Substitutions in a minibinder against Protein TMED8-like isoform X1 from Salmoninae

Target sequence: MDGTNGTEGSNQPAEVNQQSPAGQQATGGDVEESNSSGNSQNPGERKVYGCALAQMPPLKPPSTWTSMAIKELKSKLRLEKDSVVTVKRGNIMTVHVPTIPEGKQVCWEFATDSYDIAFGIFFDWNPVTSQAITVHISESSDDEEEENPLEGLINTGDVEKASKSLAKSNIREILPVYRLDSHMAVQGGSHEYPGKGTYLLKFNNSYSLWRNKTLYYRVYYSA

Starting binder sequence: MPSLEDLVRMAEEAAKKASEDEIAALRRIIRYVKFTYSPEESRGTLRYLRRRLRSMKRRYRRQ

In silico complex, binder last:
């Protein structure tokens, strides 16, 4: 079945901070303002006090599956350029998948050689400026979760740092980053768009003491 | 699989000097604990290791 390349487009979230209720919880917007029961706590992320109360769109969990056809996936993806990546110990590979007008959901499949990898999904509500799927490698900076980043930005007057901190305030967790047995079975899933924005698929090897990970992955859109 | 006690010993060895490599090693140890042990098992250990990391980073900045 098809991998889908993004198409170019601009995306302005009109109903930022809405969440689909599980059961009877109200969502943000000008119809309902009660947001005390929503999922406002995400491990490893900053709390968003002002935005979480009124404008947070509801985020459903992804649909996930596993498959024992791991050798088939690896064989297929070895033939595709850029579908096999080494994620070094201490690094995080983030795949940016913008929403596109033709699609209704993002889909993913991945596996690793020999060792597990951690995987999670976030959604960035900031405006989409490109429909290209891009890959970014970084080191984790989780040691900053115990500092007061806003105080430091205000005191120093670092405009570029403050701008990046504000952009992160629009990133919401869909699936917490957990270690998965991707070396034993294909890990796959899908998620319906909560609106216009960008999925951040995190292939996280930041915890590995000694092992680089060979990752086989594909990402595609579905209507 | 290293125990929490083993990981603390590794962290204390890394903390003997404040270099970029040792700071990176301590970050990986912290992440390993976070991803491997439950919050109940690891809360105190993580608090200790994060305090050590902050101390190392302060020493490194002063060099």
């Amino acid at each position: 079945m098809d991998g889908t390349n993004g198409t170019e487009g601009s995306n302005q979230p009109a109903e930022v901070n809405q969440q689909s209720p599980a059961g009877q919880q109200a969502t943000g917007g000008d119809v309902e303002e009660s947001n005390s029961s929503g999922n406002s706590q995400n491990p490893g992320e900053r709390k968003v006090y002002g935005c979480a109360l009124a404008q947070m769109p509801p985020l459903k969990p992804p649909s996930t599956w596993t498959s024992m056809a791991i050798k088939e996936l690896k064989s297929k993806l070895r033939l595709e350029k850029d579908s096999v990546v080494t994620v070094k110990r201490g690094n995080i590979m983030t795949v940016h998948v913008p929403t596109i007008p033709e699609g209704k959901q993002v889909c993913w499949e991945f596996a690793t050689d020999s060792y597990d990898i951690a995987f999670g999904i976030f959604f960035d509500w900031n405006p989409v400026t490109s429909q290209a799927i891009t890959v970014h490698i970084s080191e984790s900076s989780d040691d900053e979760e115990e500092e007061n980043p806003l105080e430091g930005l205000i005191n120093t007057g670092d405009v570029e740092k403050a701008s990046k901190s504000l952009a992160k305030s629009n990133i919401r967790e869909i699936l917490p980053v957990y270690r998965l047995d991707s070396h034993m079975a294909v890990q796959g899933g899908s998620h319906e768009y909560p609106g216009k924005g960008t999925y951040l698929l995190k292939f996280n090897n930041s915890y590995s003491l000694w092992r680089n990970k060979t990752l086989y992955y594909r990402v595609y859109y579905s209507a | 699989m290293p125990s929490l006690e083993d990981l603390v010993r590794m962290a204390e060895e890394a903390a003997k000097k404040a270099s970029e490599d040792e700071i990176a090693a301590l970050r990986r140890i912290i992440r390993y604990v976070k991803f491997t042990y439950s919050p109940e098992e690891s809360r105190g250990t993580l608090r200790y290791l994060r305090r050590r990391l902050r101390s190392m980073k302060r020493r490194y900045r002063r060099q």

All structures and outcomes described here are unverified predictions from a structural model, not measurements.

Mutant 1. E12A/A25F changed the binder's Glu12 (helix 1) and Ala25 (helix 2), neither of which touched the target consistently. The predicted interface was far more stable, and this mutant became the baseline. Ala12 made no lasting contact, while Phe25 brushed the target's Leu209 and Trp210. In the shifted pose, binder Arg28 gained hydrogen bonds to the backbone of target Ser208 and Leu209, and binder Lys57 paired with target Asp142. The ring may have helped seat the helix against these hydrophobic residues, though neither substitution was tested alone.

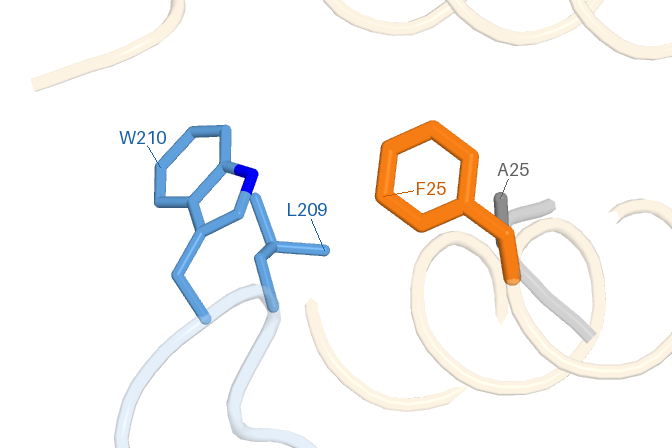
A25F beside target Leu209 and Trp210, with the old side chain gray, the new one orange and the target blue. The close-ups each come from a single predicted structure, whose polar contacts are dashed; the description keeps to bonds found in a majority of the models.

Mutant 2. R31L/R54E replaced Arg31 (helix 2), which hydrogen-bonded to the target's Ser141 backbone and lay against Ser206 and Tyr207, and Arg54 (helix 3), which had no regular contact. Predicted affinity stayed about level, and the baseline was kept. Leu31 preserved only the packing, Glu54 stayed uninvolved, and binder Arg27 and Lys57 lost their salt bridges to target Asp142. Position 31 apparently did not need a charge.

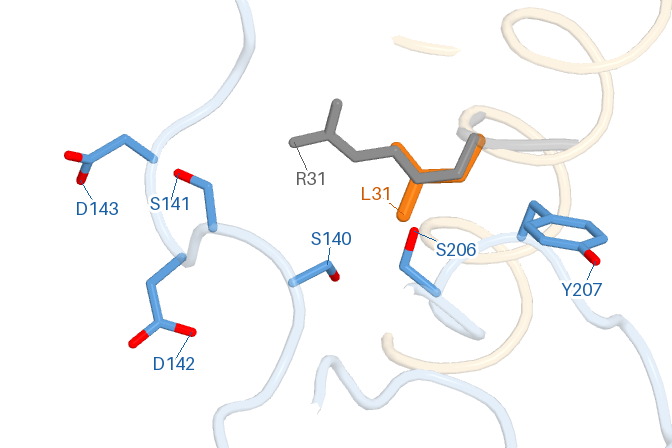
R31L with target Ser141, Ser206 and Tyr207.

Mutant 3. M10V/R50H altered Met10 (helix 1), which rested on target Trp210, and Arg50 (helix 3), which formed a salt bridge with target Asp143. Binding was expected to be weaker than the baseline's. The pose moved and both contacts disappeared, probably because valine lacks methionine's reach and histidine is shorter than arginine and mostly uncharged.

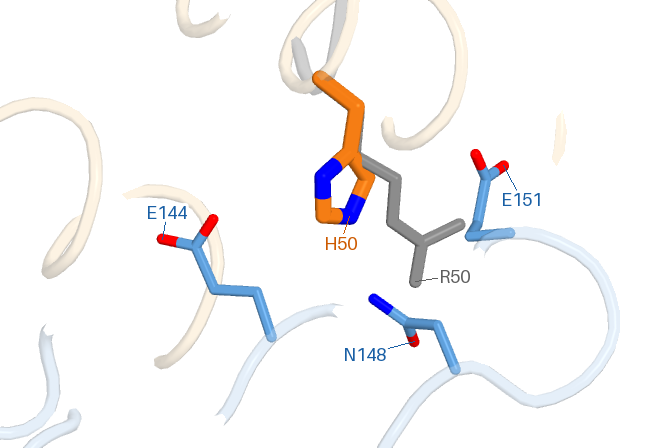
R50H near target Glu144, Asn148 and Glu151, with the old binder overlaid on the new pose.

Mutant 4. R28Q/K57D removed Lys57 (helix 3), the partner of target Asp142, and Arg28 (helix 2). That arginine lay against the target's Arg89, despite their like charges, and Gly90, and hydrogen-bonded to the Ser208 and Leu209 backbone. The change greatly reduced predicted affinity. Gln28 kept the Ser208 bond and leaned on Leu209, but lost its other contacts. Asp57 found no partner, and the target's acidic loop may have repelled it.

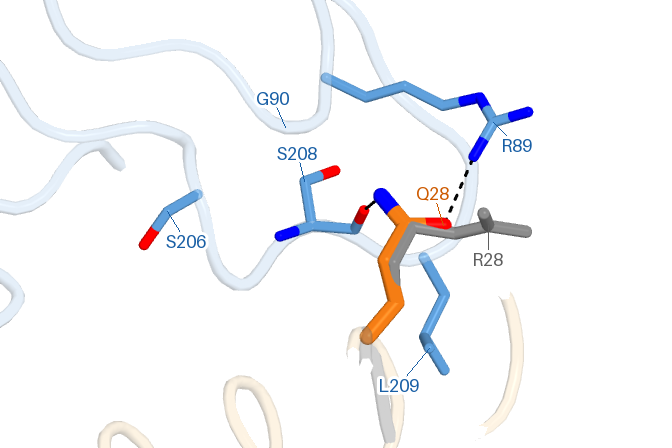
R28Q with target Arg89, Gly90, Ser208 and Leu209, the old binder overlaid on the new pose.

Mutant 5. R28I/R31L replaced both helix 2 arginines that hydrogen-bonded to the target backbone, at Ser208 and Leu209 and at Ser141 respectively. The modelled interface was less stable. Ile28 nestled against target Gly90 and Tyr207 through Leu209, and Leu31 against Ser206 and Tyr207, but neither side chain could donate a hydrogen bond. Since mutant 2 tolerated R31L, losing Arg28 was the likelier cause.

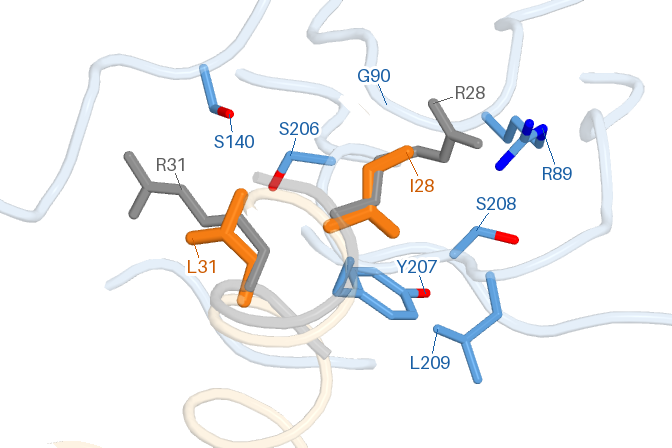
R28I/R31L with target Gly90 and Ser206 through Leu209.

Mutant 6. R28S/Y32H changed Arg28, which spanned the target's Gly90 and Ser208 regions, and Tyr32, a helix turn away and resting on target Leu209. Predicted affinity fell sharply. Ser28 only grazed target Tyr207 and Leu209, and binder Lys57 lost its salt bridge. His32 kept the Leu209 contact and added a hydrogen bond to the Tyr207 backbone, which apparently could not offset serine's short reach.

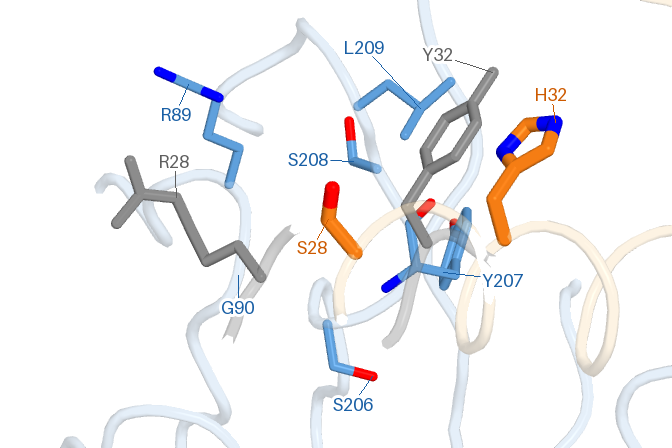
R28S/Y32H with target Arg89, Gly90 and Tyr207 through Leu209.

Mutant 7. L7V/L53V shortened Leu7 (helix 1) and Leu53 (helix 3), which lightly touched target Leu209 and Asp142 respectively. There was reason to expect weaker binding. The pose shifted, and neither valine kept a contact. Such marginal losses explain little, though valine's lower preference for helices may have unsettled the binder.

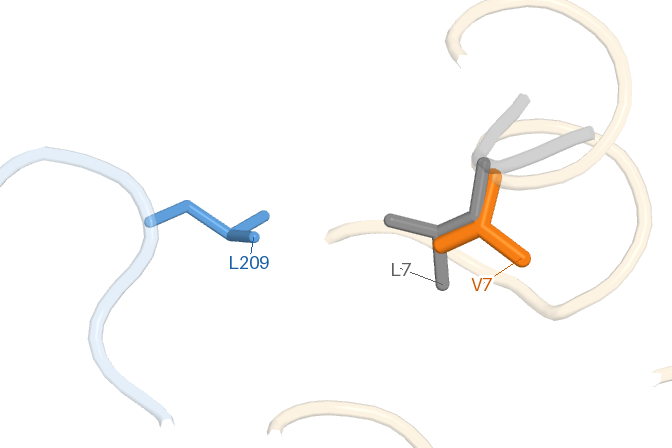
L7V with target Leu209.

Mutant 8. F35Q/R50A replaced Phe35 (helix 2), which covered the target's Ala118, Val177, Arg179 and Tyr207, and Arg50, the partner of target Asp143. The pair lowered computed affinity by a large margin. Gln35 retained only Arg179 and Tyr207, while Ala50 met target Pro149 in a shifted pose. Losing nonpolar cover and a salt bridge together probably explained the drop.

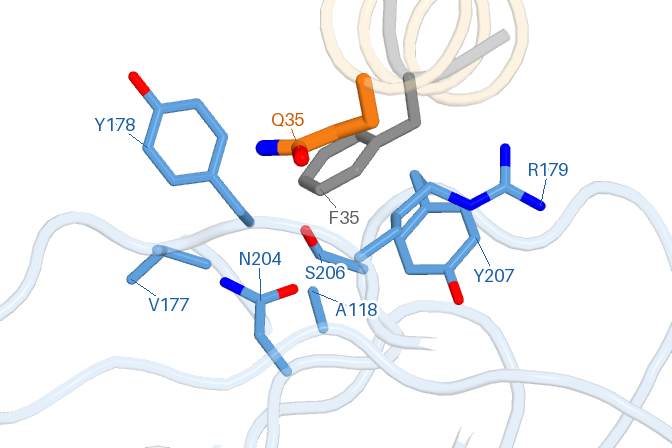
F35Q with target Ala118, Val177, Arg179 and Tyr207.

Mutant 9. R28H/Y32W exchanged Arg28, bonded to the target's Ser208 and Leu209 backbone, and Tyr32, which lay on Leu209. The predicted interface was much less stable. His28 bonded to the target's Tyr207 backbone instead, Trp32 settled on target Arg179 and Tyr207, and binder Met10 left target Trp210. The two rings seemed to favor a different pose that sacrificed arginine's hydrogen bonds.

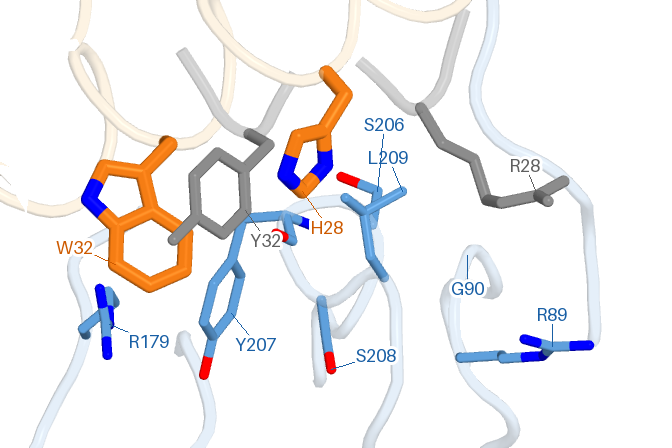
R28H/Y32W with target Arg179 and Tyr207 through Leu209.

Mutant 10. L7W/R31Q changed Leu7, at the edge of target Leu209, and Arg31, which contacted target Ser141, Ser206 and Tyr207. Modelled affinity fell relative to the baseline. Trp7 pressed on Leu209 and Gln31 hydrogen-bonded to Ser206, but the binder lost the contacts of Met10 with Trp210, Arg28 with the Ser208 backbone and Tyr32 with Leu209. The bulky indole may have displaced its neighbors.

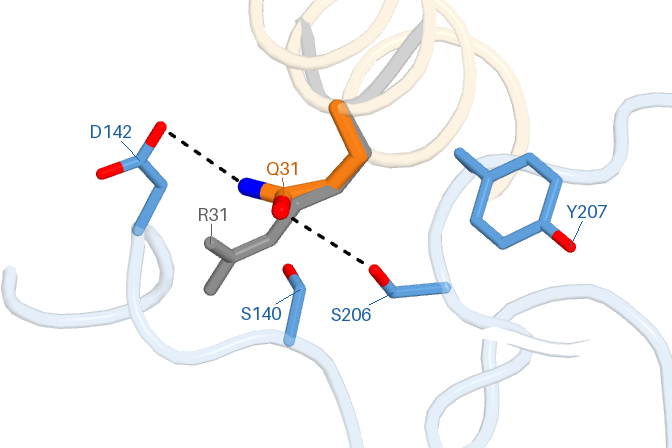
R31Q with target Ser140, Ser206 and Tyr207, the old binder overlaid on the new pose.

Mutant 11. R31N/F35L shortened Arg31, bonded to the target's Ser141 backbone, and Phe35, which lay over target Ala118, Val177, Arg179 and Tyr207. Binding was expected to be stronger, and this mutant became the baseline. The pose held. Asn31 hydrogen-bonded to target Ser140 and the Ser206 backbone while still lying against Ser206 and Tyr207, and Leu35 kept all of phenylalanine's partners except Ala118. A short amide linking two target loops plausibly helped, although the substitutions were not separated.

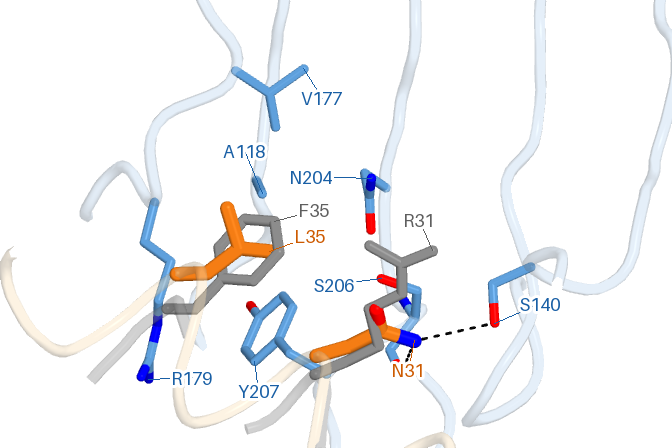
R31N/F35L with target Ser140, Val177, Arg179, Ser206 and Tyr207.

Mutant 12. F25L/K34R altered Phe25, now resting on target Leu209 and Trp210, and Lys34 (helix 2), which paired with target Asp143. The change was roughly neutral for predicted affinity, so the baseline stood. Leu25 kept only Trp210, Arg34 made no lasting contact, and binder Arg28 added packing against target Ser208. Neither the ring nor this salt bridge seemed essential.

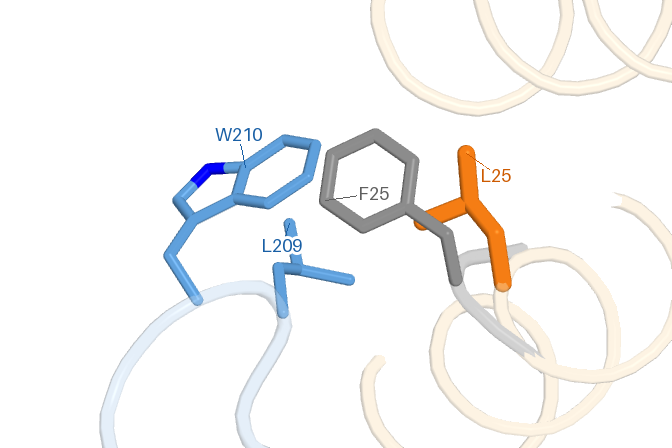
F25L with target Leu209 and Trp210.

Mutant 13. R27S/R28N removed Arg27 (helix 2), salt-bridged to target Asp142, and Arg28, bonded to the target's Ser208 and Leu209 backbone. The computed interface was far less stable. Ser27 had no steady partner and Asn28 kept only the Ser208 bond. As the pose moved, binder Asn31 lost its hydrogen bond to target Ser206, and binder Lys57 its salt bridge. Both new side chains were probably too short to hold the helix in place.

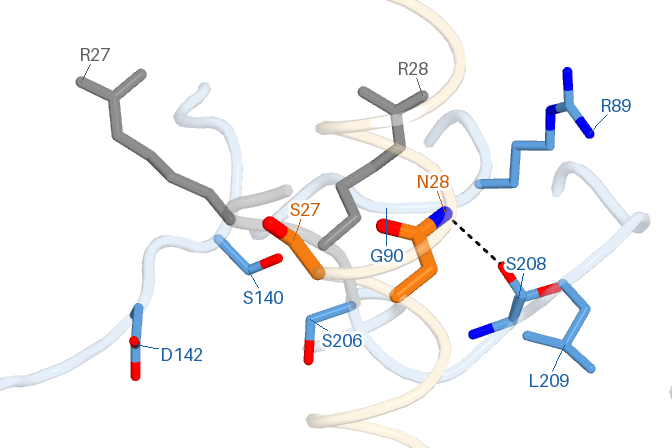
R27S/R28N with target Arg89, Asp142, Ser208 and Leu209.

Mutant 14. F25L/L35Q changed Phe25, on target Leu209 and Trp210, and Leu35, on target Val177, Arg179 and Tyr207. Predicted affinity fell. Leu25 lost steady contact, Gln35 kept only Tyr207, and binder Thr36 lost its hydrogen bond to Arg179. With F25L tolerated in mutant 12, the polar residue at 35 was the likelier cause, consistent with mutant 8.

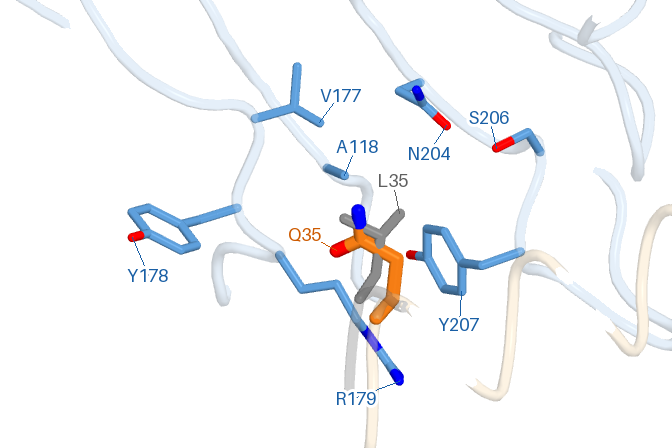
L35Q with target Val177, Arg179 and Tyr207.

Mutant 15. T36R/L53N replaced Thr36 (helix 2), hydrogen-bonded to target Arg179, and Leu53, which skimmed target Asp142. Binding was expected to weaken. Arg36 paired with target Asp116 but brought its positive charge close to Arg179, while Asn53 grazed target Glu145. In the shifted pose, target Asp142 traded binder Arg27 for Lys34 and Arg50, and binder Asn31 lost its bond to target Ser206. Repulsion and rearrangement may have outweighed the new salt bridges.

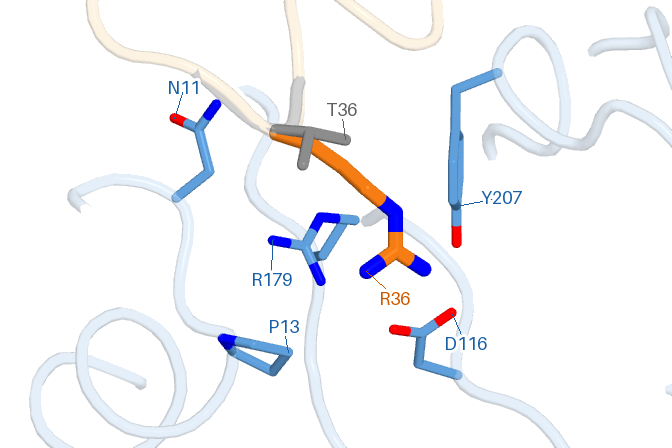
T36R with target Asp116 and Arg179, the old binder overlaid on the new pose.

The best design was mutant 11, carrying E12A/A25F/R31N/F35L. Its interface was modelled with confidence, and it was predicted to bind far better than the starting design.

Final binder sequence: MPSLEDLVRMAAEAAKKASEDEIAFLRRIINYVKLTYSPEESRGTLRYLRRRLRSMKRRYRRQ

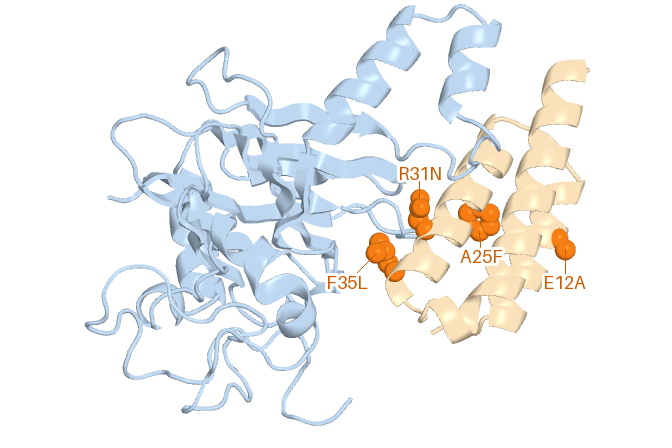
The whole final complex, with the target pale blue, the binder pale orange and the side chains that differ from the start as orange spheres.

The predictions favored a binder whose helix 2 lay along the target's loop from Ser206 to Trp210. Binder position 28 appeared to need arginine, which reached the Ser208 and Leu209 backbone. Despite its closeness to target Arg89, every mutant replacing it fared worse, though each also carried a second substitution. The favored companions were a hydrophobic residue at 25 facing target Trp210, asparagine at 31 between target Ser140 and Ser206, and tyrosine at 32 against target Tyr207 and Leu209. Position 35 suited a nonpolar side chain over target Val177, and threonine at 36 supplied a hydrogen bond to target Arg179. Basic binder residues at 27, 50 and 57 complemented the target's Asp142 and Asp143, while the salt bridge from 34 seemed dispensable. Within the limits of paired substitutions, the predictions argued against glutamine at 35, arginine at 36, aspartate at 57, tryptophan at 7 or 32, and trimming Leu7, Met10 or Leu53.